Biochemist: The target is the ribonuclease P protein component from Candidatus Hepatoplasma crinochetorum, with this sequence: MKKIYSLKNKQLFQKVLSEGKKWYSEYFSIFYLPNDETKIGISIPKKHGDAVFRNKQKRQIKNIIGNFQNLNLIKKNFIIIVKKPFYDLSFEKKEQIIINLLNKFI

The starting design is an antibody Fv: VH: QVQLVESGGGVVQPGRSLRLSCAASGFTVSSYGMHWVRQTPDRGLEWVAIIFKGEGNKFYADSVKGRFTISRDNYKNTLYLQMNSLRAEDTAVYFCARDGLEGGDPIPMAYWGQGTLVTVSS VL: DIQMTQSPSTLSASVGDRVTITCRASQSINKWLAWYQQKPGKAPKLLIYKASTLQTGVPSRFSGSGSGTEFTLTISGLQPDDFVTYYCLQYNDLWTFGQGTKVEIK

Structural biologist: All the structures and outcomes here are computed predictions, not measurements.

Biochemist: Numbering each chain sequentially, the first trial makes VL N30Y and W32Q, both in CDR-L1. What do the original residues touch?

Structural biologist: The starting design has no reliable placement on the target, so VL Asn30 and Trp32 have no known partners. The variant ranks about the same and is just as uncertainly placed. The starting sequence remains the best design so far.

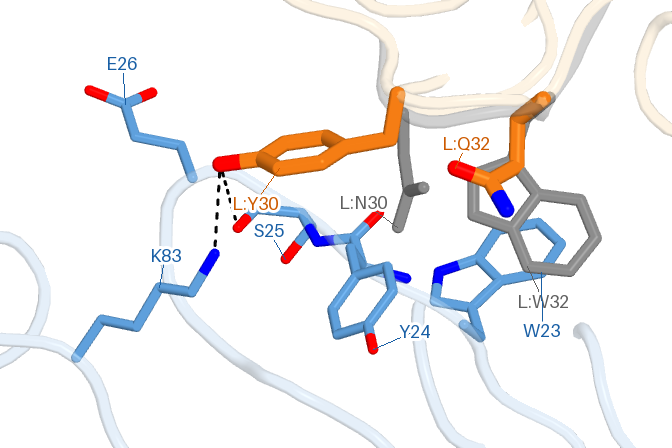
VL N30Y and W32Q near target Trp23, Tyr24, Ser25, Glu26 and Lys83 in a tentative overlay, with old side chains gray, new ones orange and target residues blue. Only one of the repeated predictions is pictured each time, with dashes for its possible hydrogen bonds; the text goes by what most predictions agree on, which may be fewer bonds.

Biochemist: What about VL S28T in CDR-L1 with Y91E in CDR-L3?

Structural biologist: Again, neither old residue has contacts to go on. The pair is predicted to weaken binding. Trading an aromatic ring for a carboxylate is the bigger chemical change, but the two effects can't be separated.

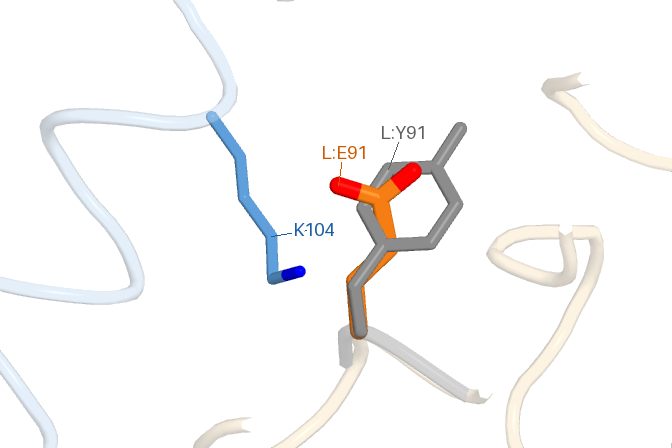
VL Y91E and target Lys104, in a tentative overlay.

Biochemist: And VH F59L alone, in CDR-H2?

Structural biologist: The surroundings of VH Phe59 are unresolved at this stage. Predicted affinity falls. Leucine keeps the hydrophobic character but lacks the broad, flat ring, which may matter, though there is no dependable structure to check that against.

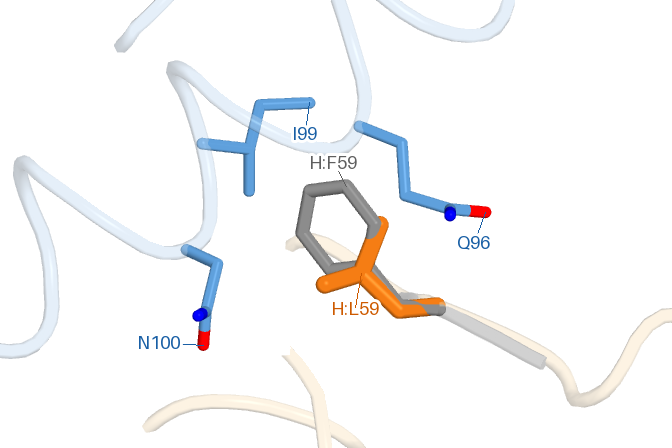
VH F59L with target Gln96, Ile99 and Asn100, in a tentative overlay.

Biochemist: How does VH E55G, in CDR-H2, fare together with VL W32N?

Structural biologist: I can't assign a partner to VH Glu55 or VL Trp32. The variant ranks worse. It gives up both a charge and a large ring, and its position on the target stays too uncertain to show which loss counts.

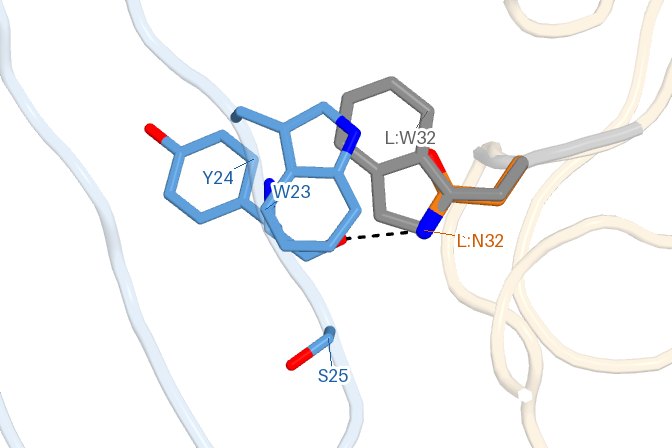
VL W32N with target Trp23, Tyr24 and Ser25, in a tentative overlay.

Biochemist: Suppose two neighbors in CDR-L3 change, with VL Y91K and N92Q.

Structural biologist: VL Tyr91 and Asn92 have no established contacts, and replacing them is predicted to destabilize the complex. So position 91 has now carried either charge without benefit, although each time alongside another mutation.

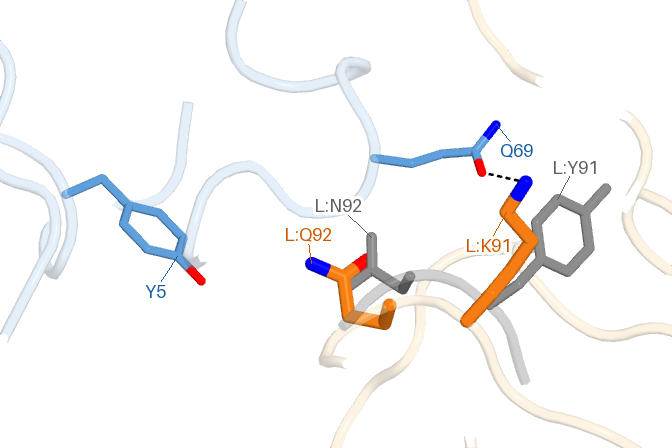
VL Y91K and N92Q with target Tyr5 and Gln69.

Biochemist: Histidine would keep a ring there. What happens with VL Y91H plus S28G?

Structural biologist: The starting point is the same unsettled complex, and this variant also ranks worse. Histidine is smaller and more polar than tyrosine, while glycine can loosen a loop. Either could be responsible.

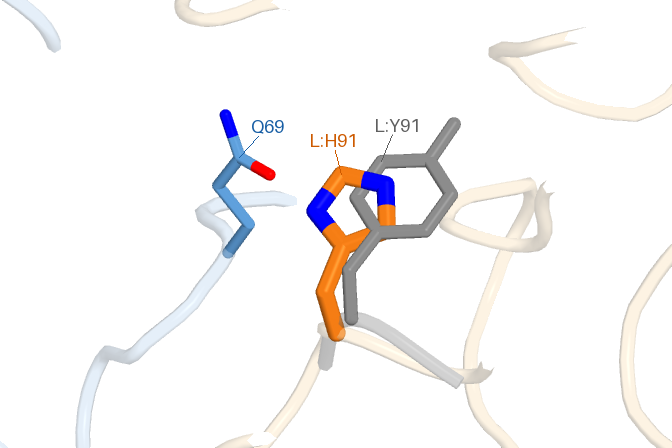
VL Y91H and target Gln69.

Biochemist: Back in CDR-H2, what does VH F52L do?

Structural biologist: What VH Phe52 touches is unknown so far. The mutation is predicted to weaken binding. No trustworthy contacts explain it, but this is a second phenylalanine in the loop for which leucine appears to be a poor substitute.

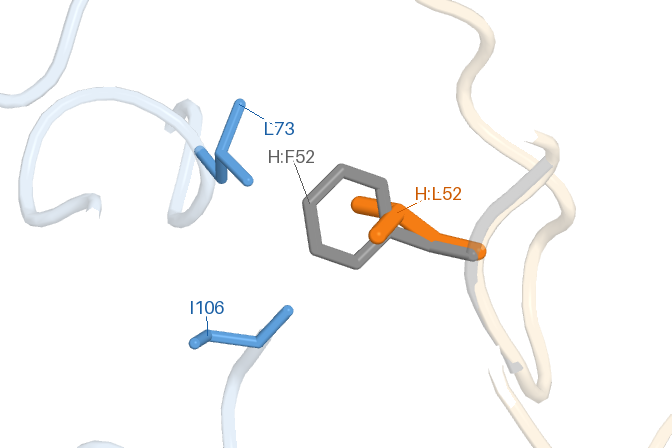
VH F52L with target Leu73 and Ile106, in a tentative overlay.

Biochemist: Next is VL N30H with D93L, the latter in CDR-L3.

Structural biologist: Neither VL Asn30 nor Asp93 can be located against the target. Predicted affinity drops, and the docking remains ambiguous. Swapping the acid for a hydrophobic side chain brings no gain, at least in the company of that histidine.

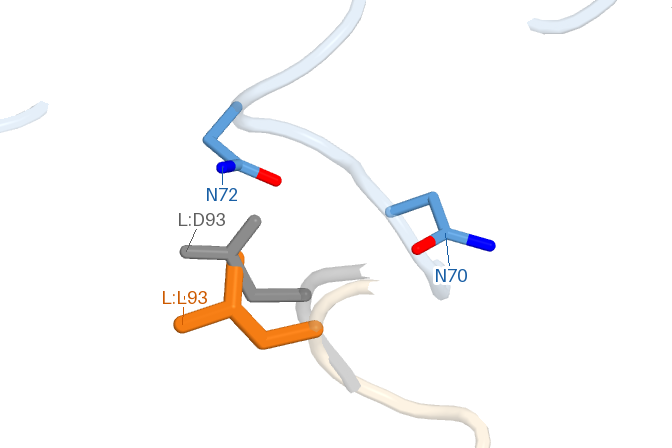
VL D93L with target Asn70 and Asn72.

Biochemist: And adding two acids, through VL S28E and N92E?

Structural biologist: VL Ser28 and Asn92 still lack defined partners. The variant ranks worse. The target is rich in lysine, but extra negative charge at these positions is not enough to give the antibody a definite site.

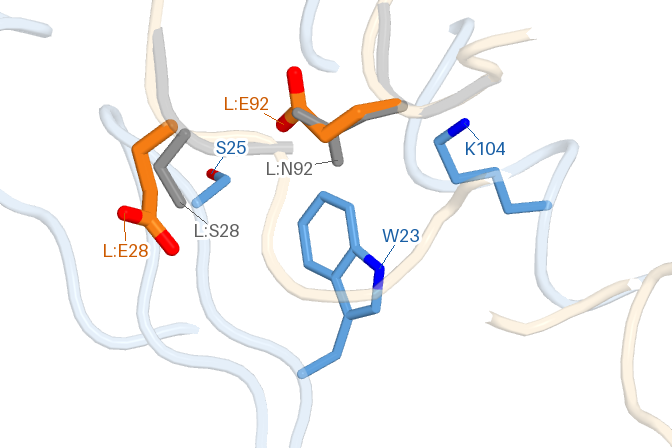
VL S28E and N92E with target Trp23, Ser25 and Lys104, in a tentative overlay.

Biochemist: What about VH N57S and F59I, both in CDR-H2?

Structural biologist: There are no firm contacts for VH Asn57 or Phe59 either. Together the mutations are predicted to destabilize the complex. That agrees with the leucine result at 59, though shortening the asparagine could contribute. The starting sequence is still the best design so far.

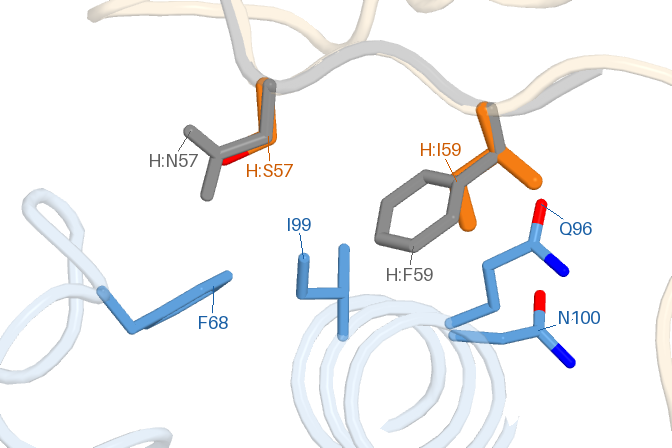
VH N57S and F59I with target Phe68, Gln96, Ile99 and Asn100, in a tentative overlay.

Biochemist: How about VL D93N by itself, turning an acid into an amide?

Structural biologist: VL Asp93 has no assignable contact beforehand. The mutation is predicted to strengthen binding, and it is carried forward in a new best design so far. The antibody now adopts a credible pose, with VL Asn93 hydrogen bonded to Asn72, in a target helix.

Asparagine is nearly the size of aspartate, but it is neutral and can donate hydrogen bonds as well as accept them. That probably suits an amide partner. The earlier leucine also removed the charge and could make no such bond, though its companion mutation clouds the comparison.

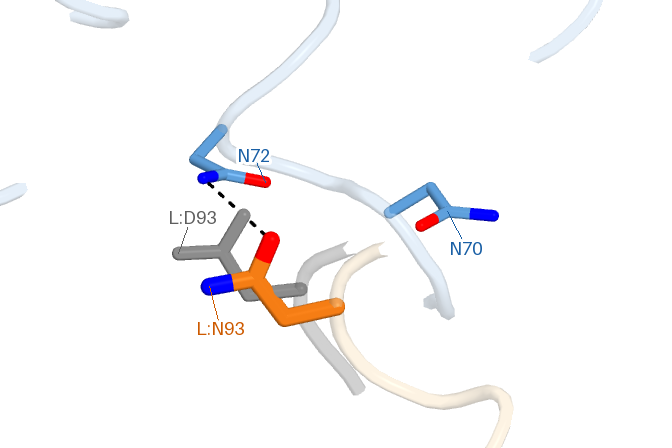
VL D93N with target Asn70 and Asn72.

Biochemist: On that background, what does VL N92Y do next door?

Structural biologist: VL Asn92 makes a main-chain to main-chain hydrogen bond with Asn70, in a target loop. With tyrosine, predicted affinity falls sharply, and the well-defined pose is lost. Tyrosine has the same backbone atoms, so I infer that its side chain disturbs the close approach of the two loops. The earlier glutamine and glutamate, both longer than asparagine, also came in variants that rank worse.

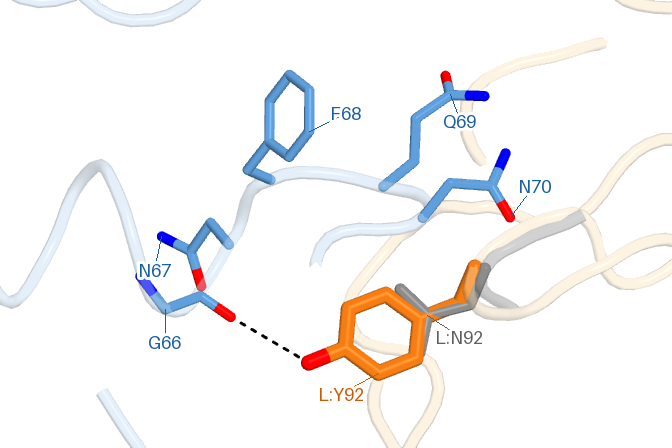
VL N92Y with the target stretch from Gly66 to Asn70.

Biochemist: The next trial combines VH G33A, in CDR-H1, with VH E55N.

Structural biologist: Neither VH Gly33 nor Glu55 keeps up a contact with the target. The pair ranks better, so both join VL D93N in the best design so far. VH Ala33 still makes no consistent contact, while VH Asn55 just brushes target Lys104 and Ile106.

Ile106 ends the target chain, so a neutral amide may sit more comfortably than an acid near its terminal carboxylate. Alanine might also steady CDR-H1. Neither mutation appears alone, so the credit can't be divided.

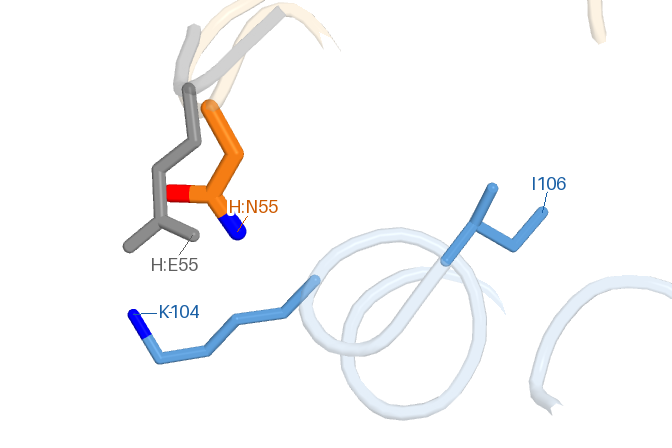
VH E55N with target Lys104 and Ile106.

Biochemist: Moving to CDR-H3, what happens with VH G103M?

Structural biologist: VH Gly103 has no persistent contact with the target. Predicted affinity is essentially unchanged, and the mutation is not kept. Methionine finds no lasting partner either, so the position seems to have room for a side chain without much use for this one.

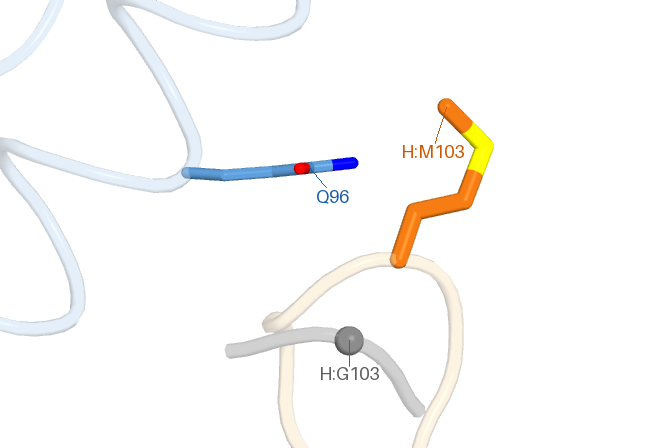
VH G103M and target Gln96.

Biochemist: And an aromatic ring in the same place, VH G103F?

Structural biologist: It replaces the same unengaged glycine and ranks about level, so glycine stays. VH Phe103 does rest against Gln96, in a target helix. A ring lying on a polar side chain probably buries little hydrophobic surface, which shows how a new contact can appear without a predicted gain.

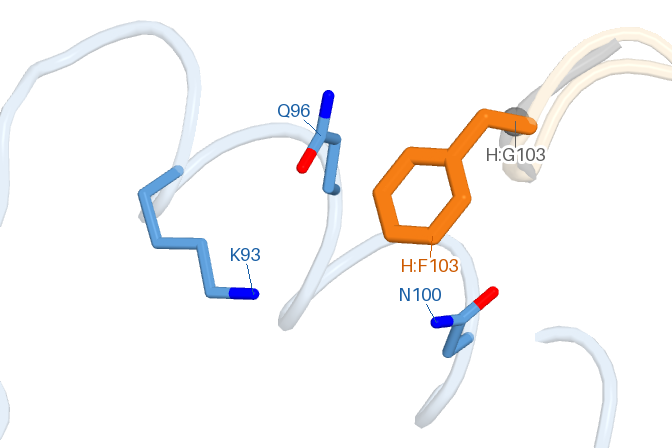
VH G103F with target Lys93, Gln96 and Asn100.

Biochemist: What does VH F59M do in the current design?

Structural biologist: Here VH Phe59 lies against target Leu73 and Ile106. Methionine is predicted to destabilize the complex severely, and the antibody no longer has a reliable placement. Leucine, isoleucine and methionine have now all appeared at 59 in variants that rank worse. Hydrophobicity alone seems insufficient, and the rigid, flat ring is the likely requirement.

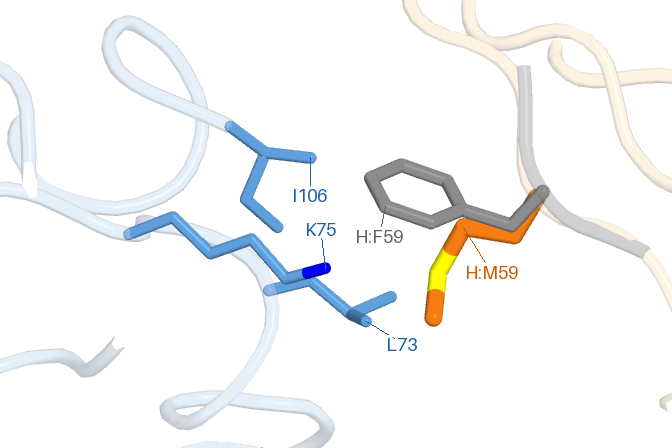
VH F59M with target Leu73, Lys75 and Ile106, in an overlay of the two designs.

Biochemist: And VH D105L, in CDR-H3?

Structural biologist: VH Asp105 only grazes target Gln69 and Ile99. The leucine variant ranks far better and becomes the best design so far. VH Leu105 nestles against target Phe68, in a loop, and Ile99, in a helix. The likely reason is that a carboxylate is costly to strip of water beside those nonpolar residues, whereas leucine covers them.

Elsewhere, the backbone of VH Gly103 gains a hydrogen bond to target Gln96, and VL Trp32 loses one to the backbone of target Asn67. The large predicted gain comes despite that loss.

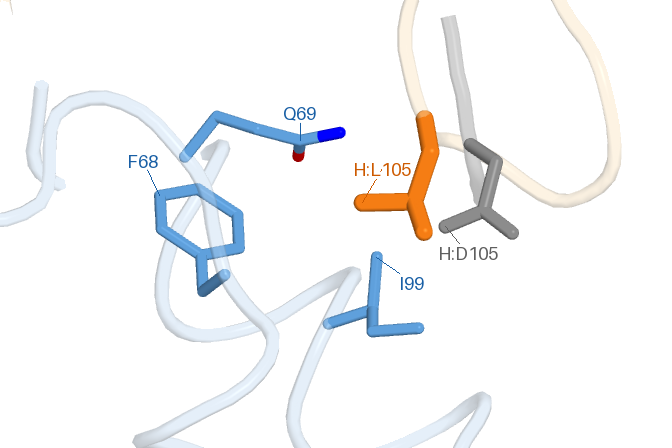
VH D105L with target Phe68, Gln69 and Ile99.

Biochemist: Which design is best overall?

Structural biologist: The one carrying VL D93N with VH G33A, E55N and D105L. It ranks far better than the start, and its interface is predicted with confidence. Its sequence is: VH: QVQLVESGGGVVQPGRSLRLSCAASGFTVSSYAMHWVRQTPDRGLEWVAIIFKGNGNKFYADSVKGRFTISRDNYKNTLYLQMNSLRAEDTAVYFCARDGLEGGLPIPMAYWGQGTLVTVSS VL: DIQMTQSPSTLSASVGDRVTITCRASQSINKWLAWYQQKPGKAPKLLIYKASTLQTGVPSRFSGSGSGTEFTLTISGLQPDDFVTYYCLQYNNLWTFGQGTKVEIK

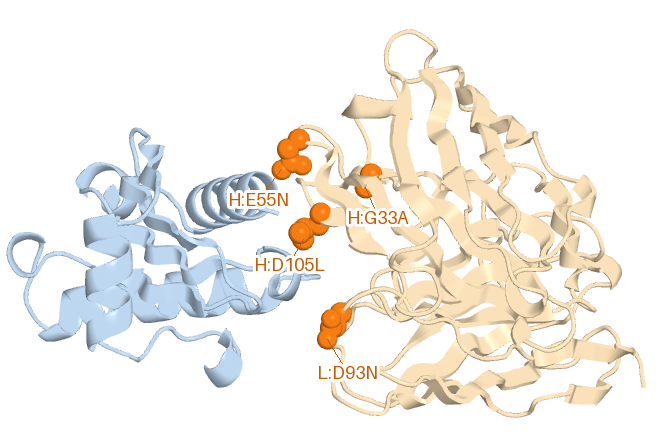
The whole final complex, with the target pale blue, the binder pale orange and the side chains that differ from the start as orange spheres.

Biochemist: So what does this target want from a binder?

Structural biologist: The predictions favor hydrophobic cover on two patches. One, target Phe68 and Ile99, takes leucine at VH 105. The other, target Leu73 and Ile106, favors aromatic rings: VH Phe52 touches both, while VH Phe59 now lies against Leu73 and Lys75. VL Leu94 also covers target Leu73.

Around these, they favor neutral hydrogen-bonding groups. VL Asn93 pairs with target Asn72, VL Asn30 with target Asn67, and VH Asn55 and Asn57 with the backbone of target Ile106. Main-chain atoms contribute too: VL Asn92 and Leu94 bond to target Asn70, and VH Gly103 and Gly104 to target Gln96 and Asn103, respectively. Rings line the same polar stretch, with VL Trp32, VL Tyr91 and VH Pro106 against target Gln69 and VL Trp95 against target Asn70, though none of those is tested alone.

The predictions argue against acids at VL 93 and VH 105, nonaromatic replacements at VH 52 and 59, and a bulky ring at VL 92. A large hydrophobic side chain at VH 103 is tolerated but brings no predicted benefit.